Engineer: What is the target, and where does the binder sit?

Analyst: It is the UPF0102 protein VCB98_03360. The site combines an arginine-rich helix with a neighbouring strand and loop. All structures and binding outcomes here are computed predictions, and none is a laboratory measurement.

Engineer: The target sequence is: MSRERGKAAETFAEQWLAQKGLQPLERNLHLAGAELDLVMLDGDTVVFVEVRHRQQDDYGDGIETVSRRKRRLMARAAECFMATRGPDRDGRFDLIAIDGSLESPRIDWLPDAFDLDDI

The starting minibinder, 76 residues long, is: SEEEEEEEDRLFVKAFKEGVKFIRSKLDAGDDDVTLEEVMERVEKFFAEHPEFYANLSPELRKDLRGLLEELLAQR

The two are predicted to dock like this:
């Protein structure tokens, strides 16, 4: 997925989640050797959102599985970010999967899609 | 091994949290003179208390740890 196409999908996911009540904090956070697509708040919980977008013209290039190493680096970055927000800050990892064009997408929101302890 | 990689990640997070806790403790006490070197001394003392973890922290991660704590100090 190109950087420009990925930014559009991230913007869409951020706005979609904001309509669900989450508050934006950061986008494309580079921390501890990883990049986190979206960082949002759900009350006192920090929500790290991985955004995946598949369009119909992506034959053979379906959404890539996040490797175990990448998931572990993401969890490390998330833990460090939460520590900067204060002691005992709670966090979770969500997945937003977007299928089709951003004009008529199908959206799957998987809250708590990755366990921070298991990543 | 996978277990060693997971342990290194946990050690990195623990070391960073010790540094953050130290910084916040000093700020809560009204100590505005906290330096990066003082923070790193506290972090290294933490590692000395946990010698089984210290040897596994790569030089790259040590540099990242220092950089993250330096950024946090700059934001206060």

How do they meet?

Analyst: Mostly through binder helix 1. Its E2, E5 and D9 form salt bridges along target R68, R72 and R76. Binder F12 lies against target A32, R76 and C80, and binder F16 against C80, A83 and T84.

Engineer: What does E2R/D9E/F12L do?

Analyst: Predicted affinity decreases sharply. No reliable pose emerges, so explanations are inferences: the replacements put a positive charge near target R68, lengthen an arginine-binding acid and remove an aromatic ring.

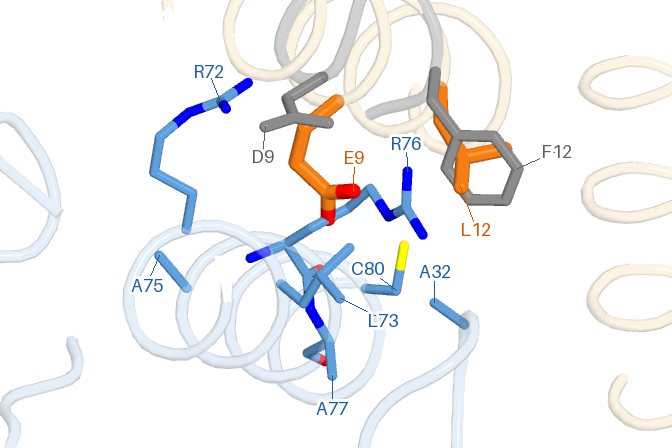
D9E/F12L overlaid on the earlier pose, with old side chains gray, new ones orange and target residues, including A32, R72, R76 and C80, blue. Each close-up shows one of several predicted models, with close polar atoms joined by dashes; only those that persist from model to model count as bonds in the text.

Engineer: And D9Y/R24W?

Analyst: Predicted binding is weaker, and the binder's placement is uncertain. Tyrosine cannot reproduce D9's salt bridges to target R72 and R76, and tryptophan may forfeit R24's hydrogen bond to the target T84 backbone.

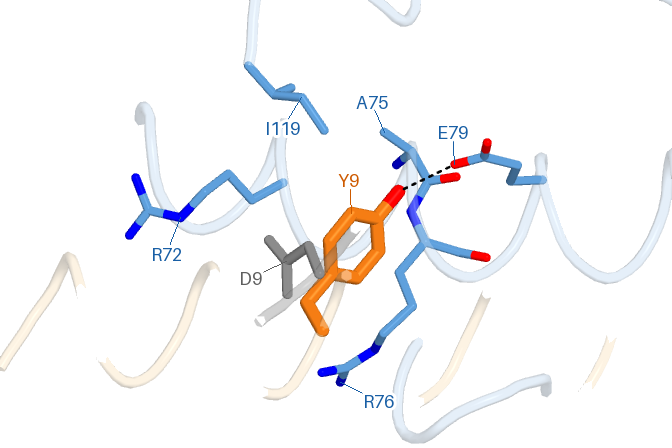
D9Y beside target R72, R76 and E79.

Engineer: What about E5V/E6M?

Analyst: The pair is predicted to be tolerated without improvement, so the start remains the incumbent. V5 rests against target R72 without the former salt bridge, while M6 loses touch with it. Neither acid seems essential.

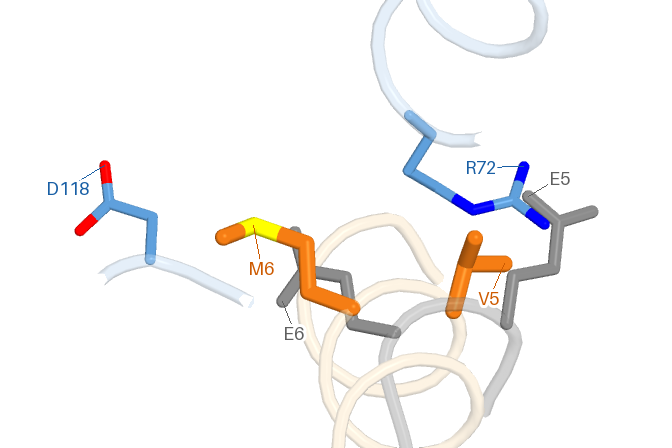
E5V/E6M near target R72 and D118.

Engineer: How does S58E/E60M, in helix 3, fare?

Analyst: Predicted affinity increases, making this candidate the incumbent. Neither position contacts the target consistently before or after, so the contacts leave the gain unexplained.

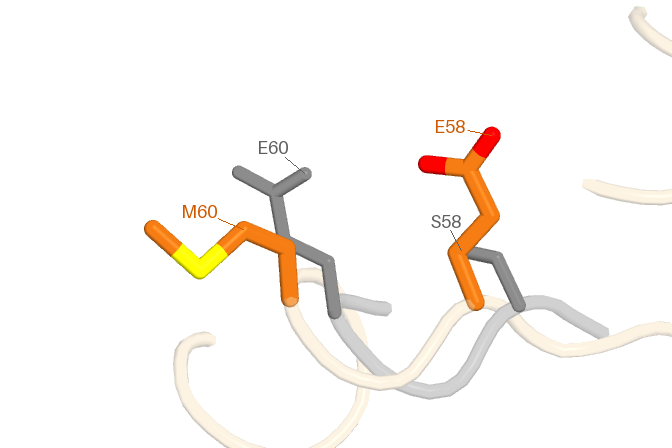
S58E/E60M, with no target residue close enough to draw.

Engineer: What happens with E2D/D9S/V20A?

Analyst: Predicted binding weakens. Position 2 loses its salt bridge to target R68, S9 trades bridges to R72 and R76 for a hydrogen bond to R76, and position 20 stops grazing A83 and T84. Binder R24 also releases the T84 backbone. No single loss can be blamed.

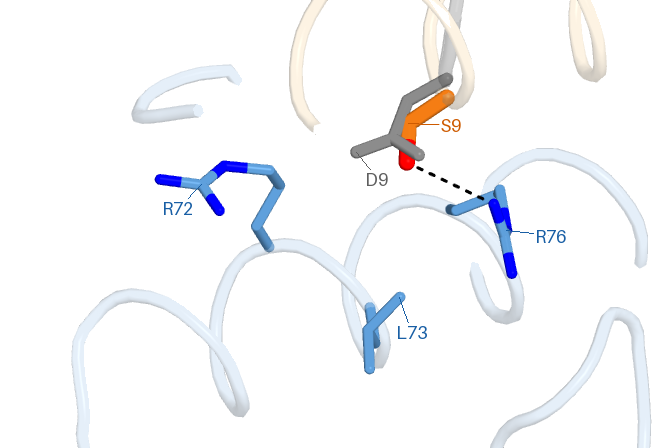
D9S beside target R72, L73 and R76.

Engineer: And F16Y/R24Q?

Analyst: This is predicted to be damaging. Y16 keeps target C80 and T84 but loses A83, Q24 drops the backbone hydrogen bond, and binder K17 loses its salt bridge to target E79. Either replacement could be responsible.

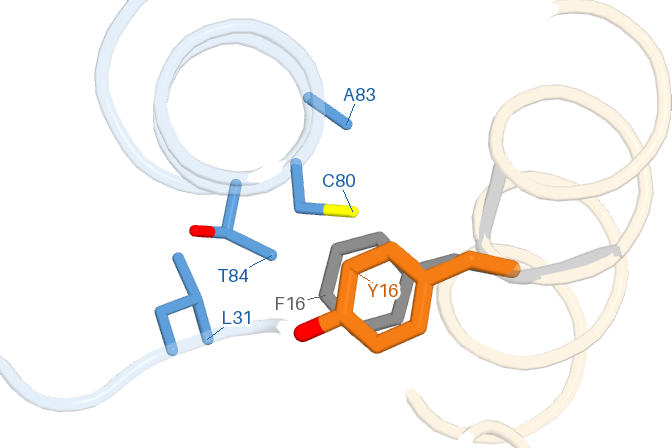
F16Y among target L31, C80, A83 and T84.

Engineer: What of F12Q/R24N/D64N?

Analyst: Predicted binding is much weaker, with no dependable pose. Binder D64 only brushes target G33 in the incumbent, whereas F12 fills the space by A32, R76 and C80. Polar glutamine plausibly suits that space poorly, though its effect is not isolated.

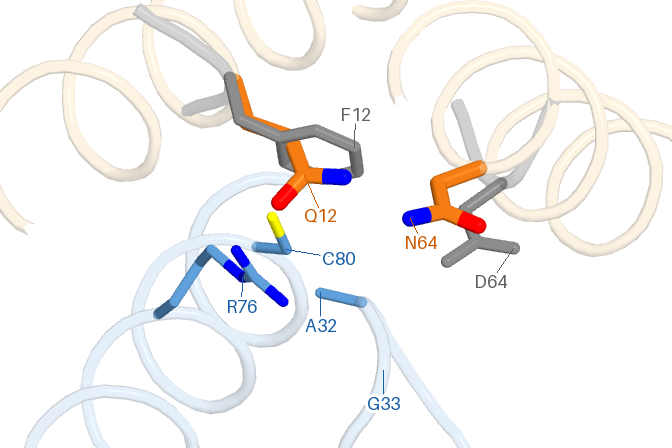
F12Q/D64N overlaid on the earlier pose, near target A32, G33, R76 and C80.

Engineer: How about E2D/F12Y?

Analyst: Predicted affinity increases greatly, and both replacements carry forward. D2 gives up target R68, while Y12 keeps phenylalanine's partners. Binder F16 now reaches target L31, and binder M60 settles against A32 and G33 as binder L68 leaves L31 and A32. Tyrosine's hydroxyl may suit a partly polar setting beside target R76, but no new hydrogen bond from it is evident.

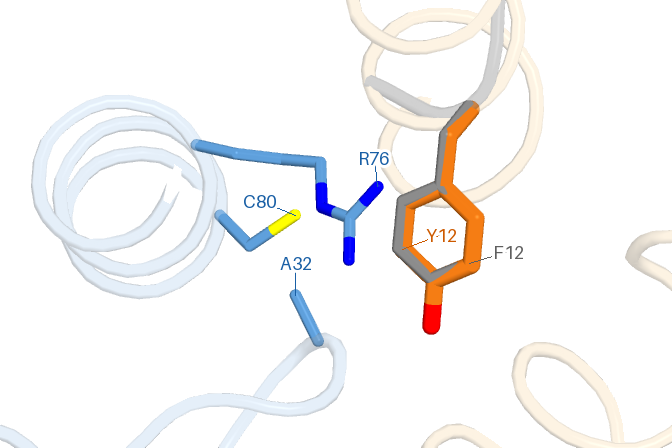
F12Y among target A32, R76 and C80.

Engineer: What does D2E/D64G give?

Analyst: Weaker predicted binding, although E2 recovers the salt bridge to target R68. In this incumbent, D64 lies against target L31 and hydrogen-bonds to the A32 backbone. Glycine does neither, and binder M60 loses its loop contacts too, which probably outweighs the recovered bridge.

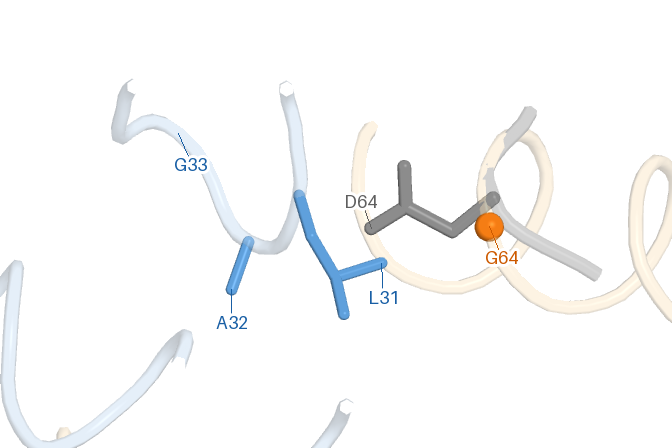
D64G beside target L31, A32 and G33.

Engineer: And Y12S/F16A/D64E?

Analyst: Predicted affinity falls steeply, and the binder cannot be placed reliably. Removing both rings presumably strips away the packing around target C80, while the longer glutamate may misalign with the A32 backbone.

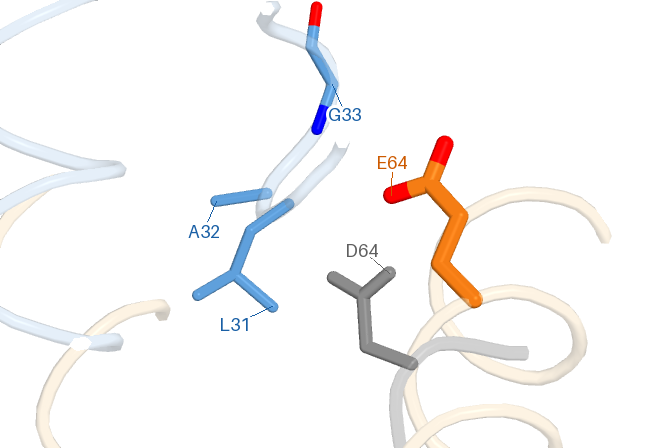
D64E overlaid on the earlier pose, beside target L31, A32 and G33.

Engineer: What about E6A/D9S/G67N?

Analyst: The combination is predicted to be advantageous and becomes the incumbent. S9 gives up aspartate's salt bridges but lies against target R72 and hydrogen-bonds to R76, while binder D2 gains a bridge to R72. A6 grazes R72, and N67 makes no lasting contact. D9S also appears in an earlier losing candidate, so its companions or background seem to matter.

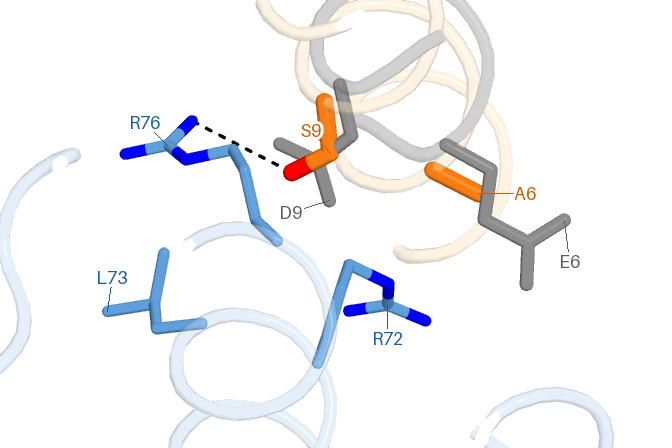
E6A/D9S near target R72, L73 and R76.

Engineer: How does S9A/F16Y fare?

Analyst: Predicted affinity decreases. A9 still meets target R72 but cannot hydrogen-bond to R76, while Y16 keeps L31, C80 and T84. Both candidates containing F16Y lose ground, suggesting that this largely nonpolar patch disfavors a hydroxyl, though each also loses a hydrogen bond elsewhere.

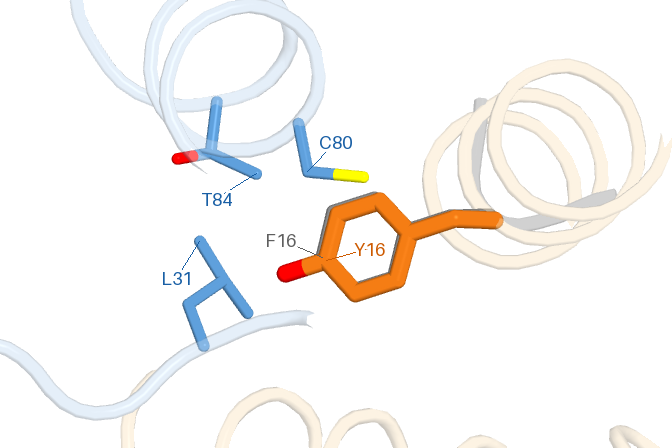
F16Y among target L31, C80 and T84.

Engineer: And D2E/R24Q/N56E?

Analyst: Predicted binding is essentially unchanged, so the incumbent stays. E2 bridges to target R68 but no longer R72, Q24 loses the T84 backbone, and position 56 remains out of contact. Those lost interactions appear dispensable here.

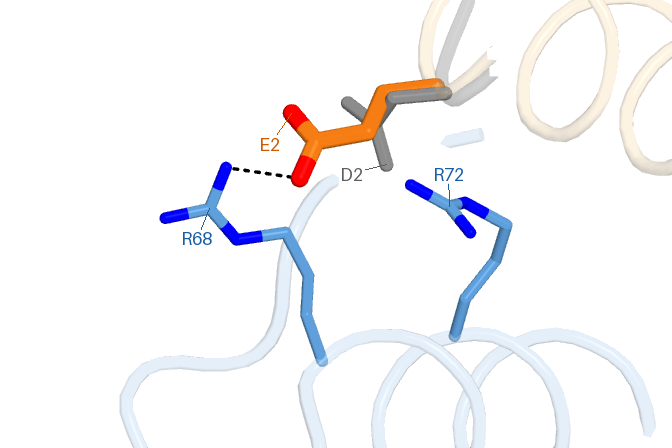
D2E beside target R68 and R72.

Engineer: What happens with E5D/Y12N/D64N?

Analyst: It is predicted to be severely damaging, leaving no trustworthy pose. It shortens the acid bridging target R69 and R72, removes the ring against A32, R76 and C80, and neutralizes the A32 backbone's partner. Losing the ring is a plausible cause, but any could contribute.

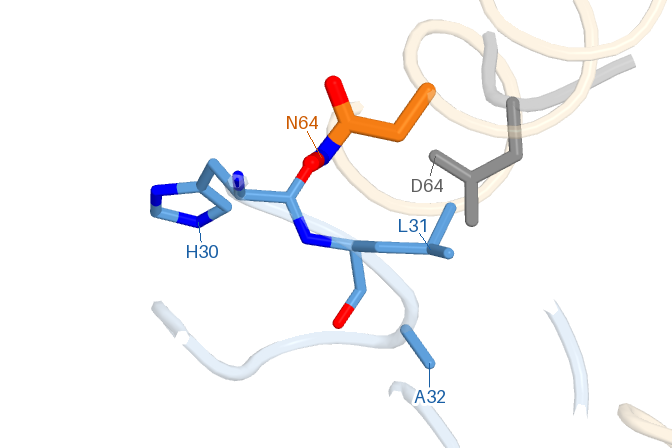
D64N near target H30, L31 and A32.

Engineer: What of Y12L/F16M?

Analyst: Predicted binding is far weaker. L12 retains only target R76, M16 loses L31, and binder M60 leaves the target loop. Both new side chains are hydrophobic, so the size and flat shape of the rings probably matter too.

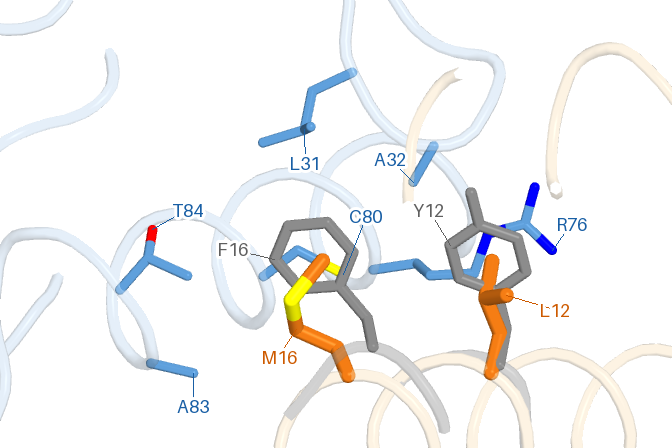
Y12L/F16M among target L31, A32, R76, C80 and T84.

Engineer: And A6L/D64Y?

Analyst: Predicted affinity decreases greatly. L6 packs against target R72 and Y64 spreads over H30, L31 and A32, but the hydrogen bond to the A32 backbone disappears. Added packing apparently cannot replace that polar interaction, although leucine may share the blame.

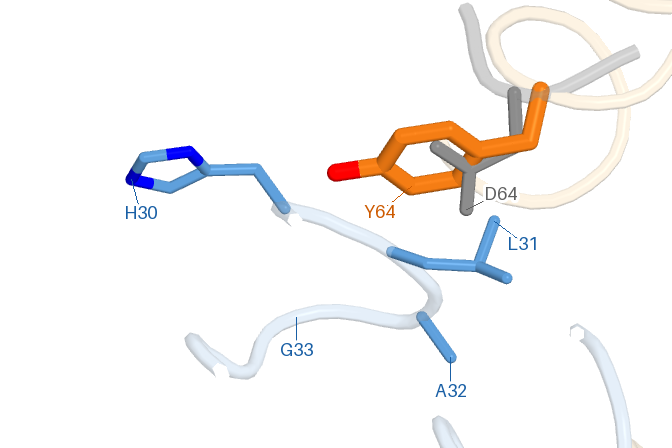
D64Y beside target H30, L31, A32 and G33.

Engineer: How about A6E/S9D/Y12F?

Analyst: Restoring these starting residues is predicted to be highly damaging. E6 forms a salt bridge to target R68, D9 bridges R72 and R76, and F12 keeps tyrosine's partners. However, binder D2 loses target R72, F16 loses L31, and M60 loses A32. Coverage of the strand and loop may count for more than extra charge pairing.

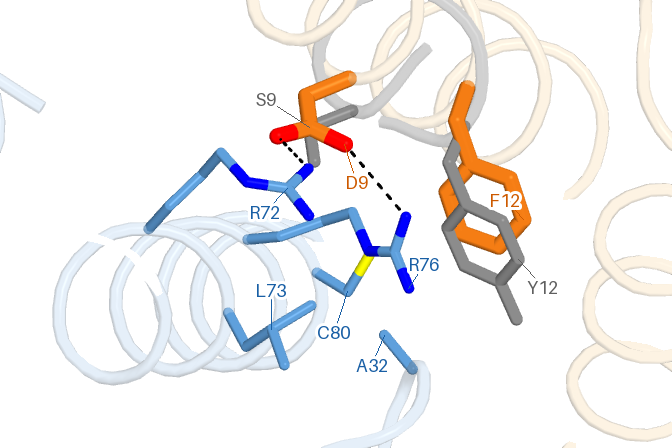
S9D/Y12F near target A32, R72, R76 and C80.

Engineer: Which design comes out best overall?

Analyst: The one carrying E2D/E6A/D9S/F12Y/S58E/E60M/G67N, whose predicted binding is much stronger than the start's, with a confidently modelled interface. Its sequence is: SDEEEAEESRLYVKAFKEGVKFIRSKLDAGDDDVTLEEVMERVEKFFAEHPEFYANLEPMLRKDLRNLLEELLAQR

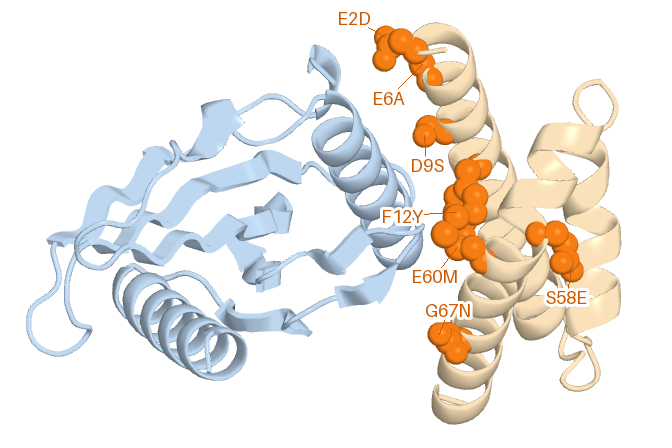
The final complex, with the target pale blue, the binder pale orange and side chains that differ from the start as orange spheres.

Engineer: So what does this target want from a binder?

Analyst: Every candidate combines replacements, so individual preferences are inferred. The predictions favor two aromatic rings on helix 1: tyrosine at 12 against target A32, R76 and C80, and phenylalanine at 16 against L31, C80 and T84. On helix 3, they favor aspartate at 64, hydrogen-bonded to the target A32 backbone, and methionine at 60 over A32 and G33.

Along the target arginines, the favored arrangement has acids at binder positions 2 and 5 and a small hydrogen-bonding serine at 9, though several individual salt bridges seem expendable. Binder V13 and K17 contact target E79, but no candidate varies them.

The predictions disfavor nonaromatic residues at 12 or 16, probably tyrosine at 16, and replacing D64. They also caution against gaining salt bridges or bulk at the expense of the fit against the target strand and loop.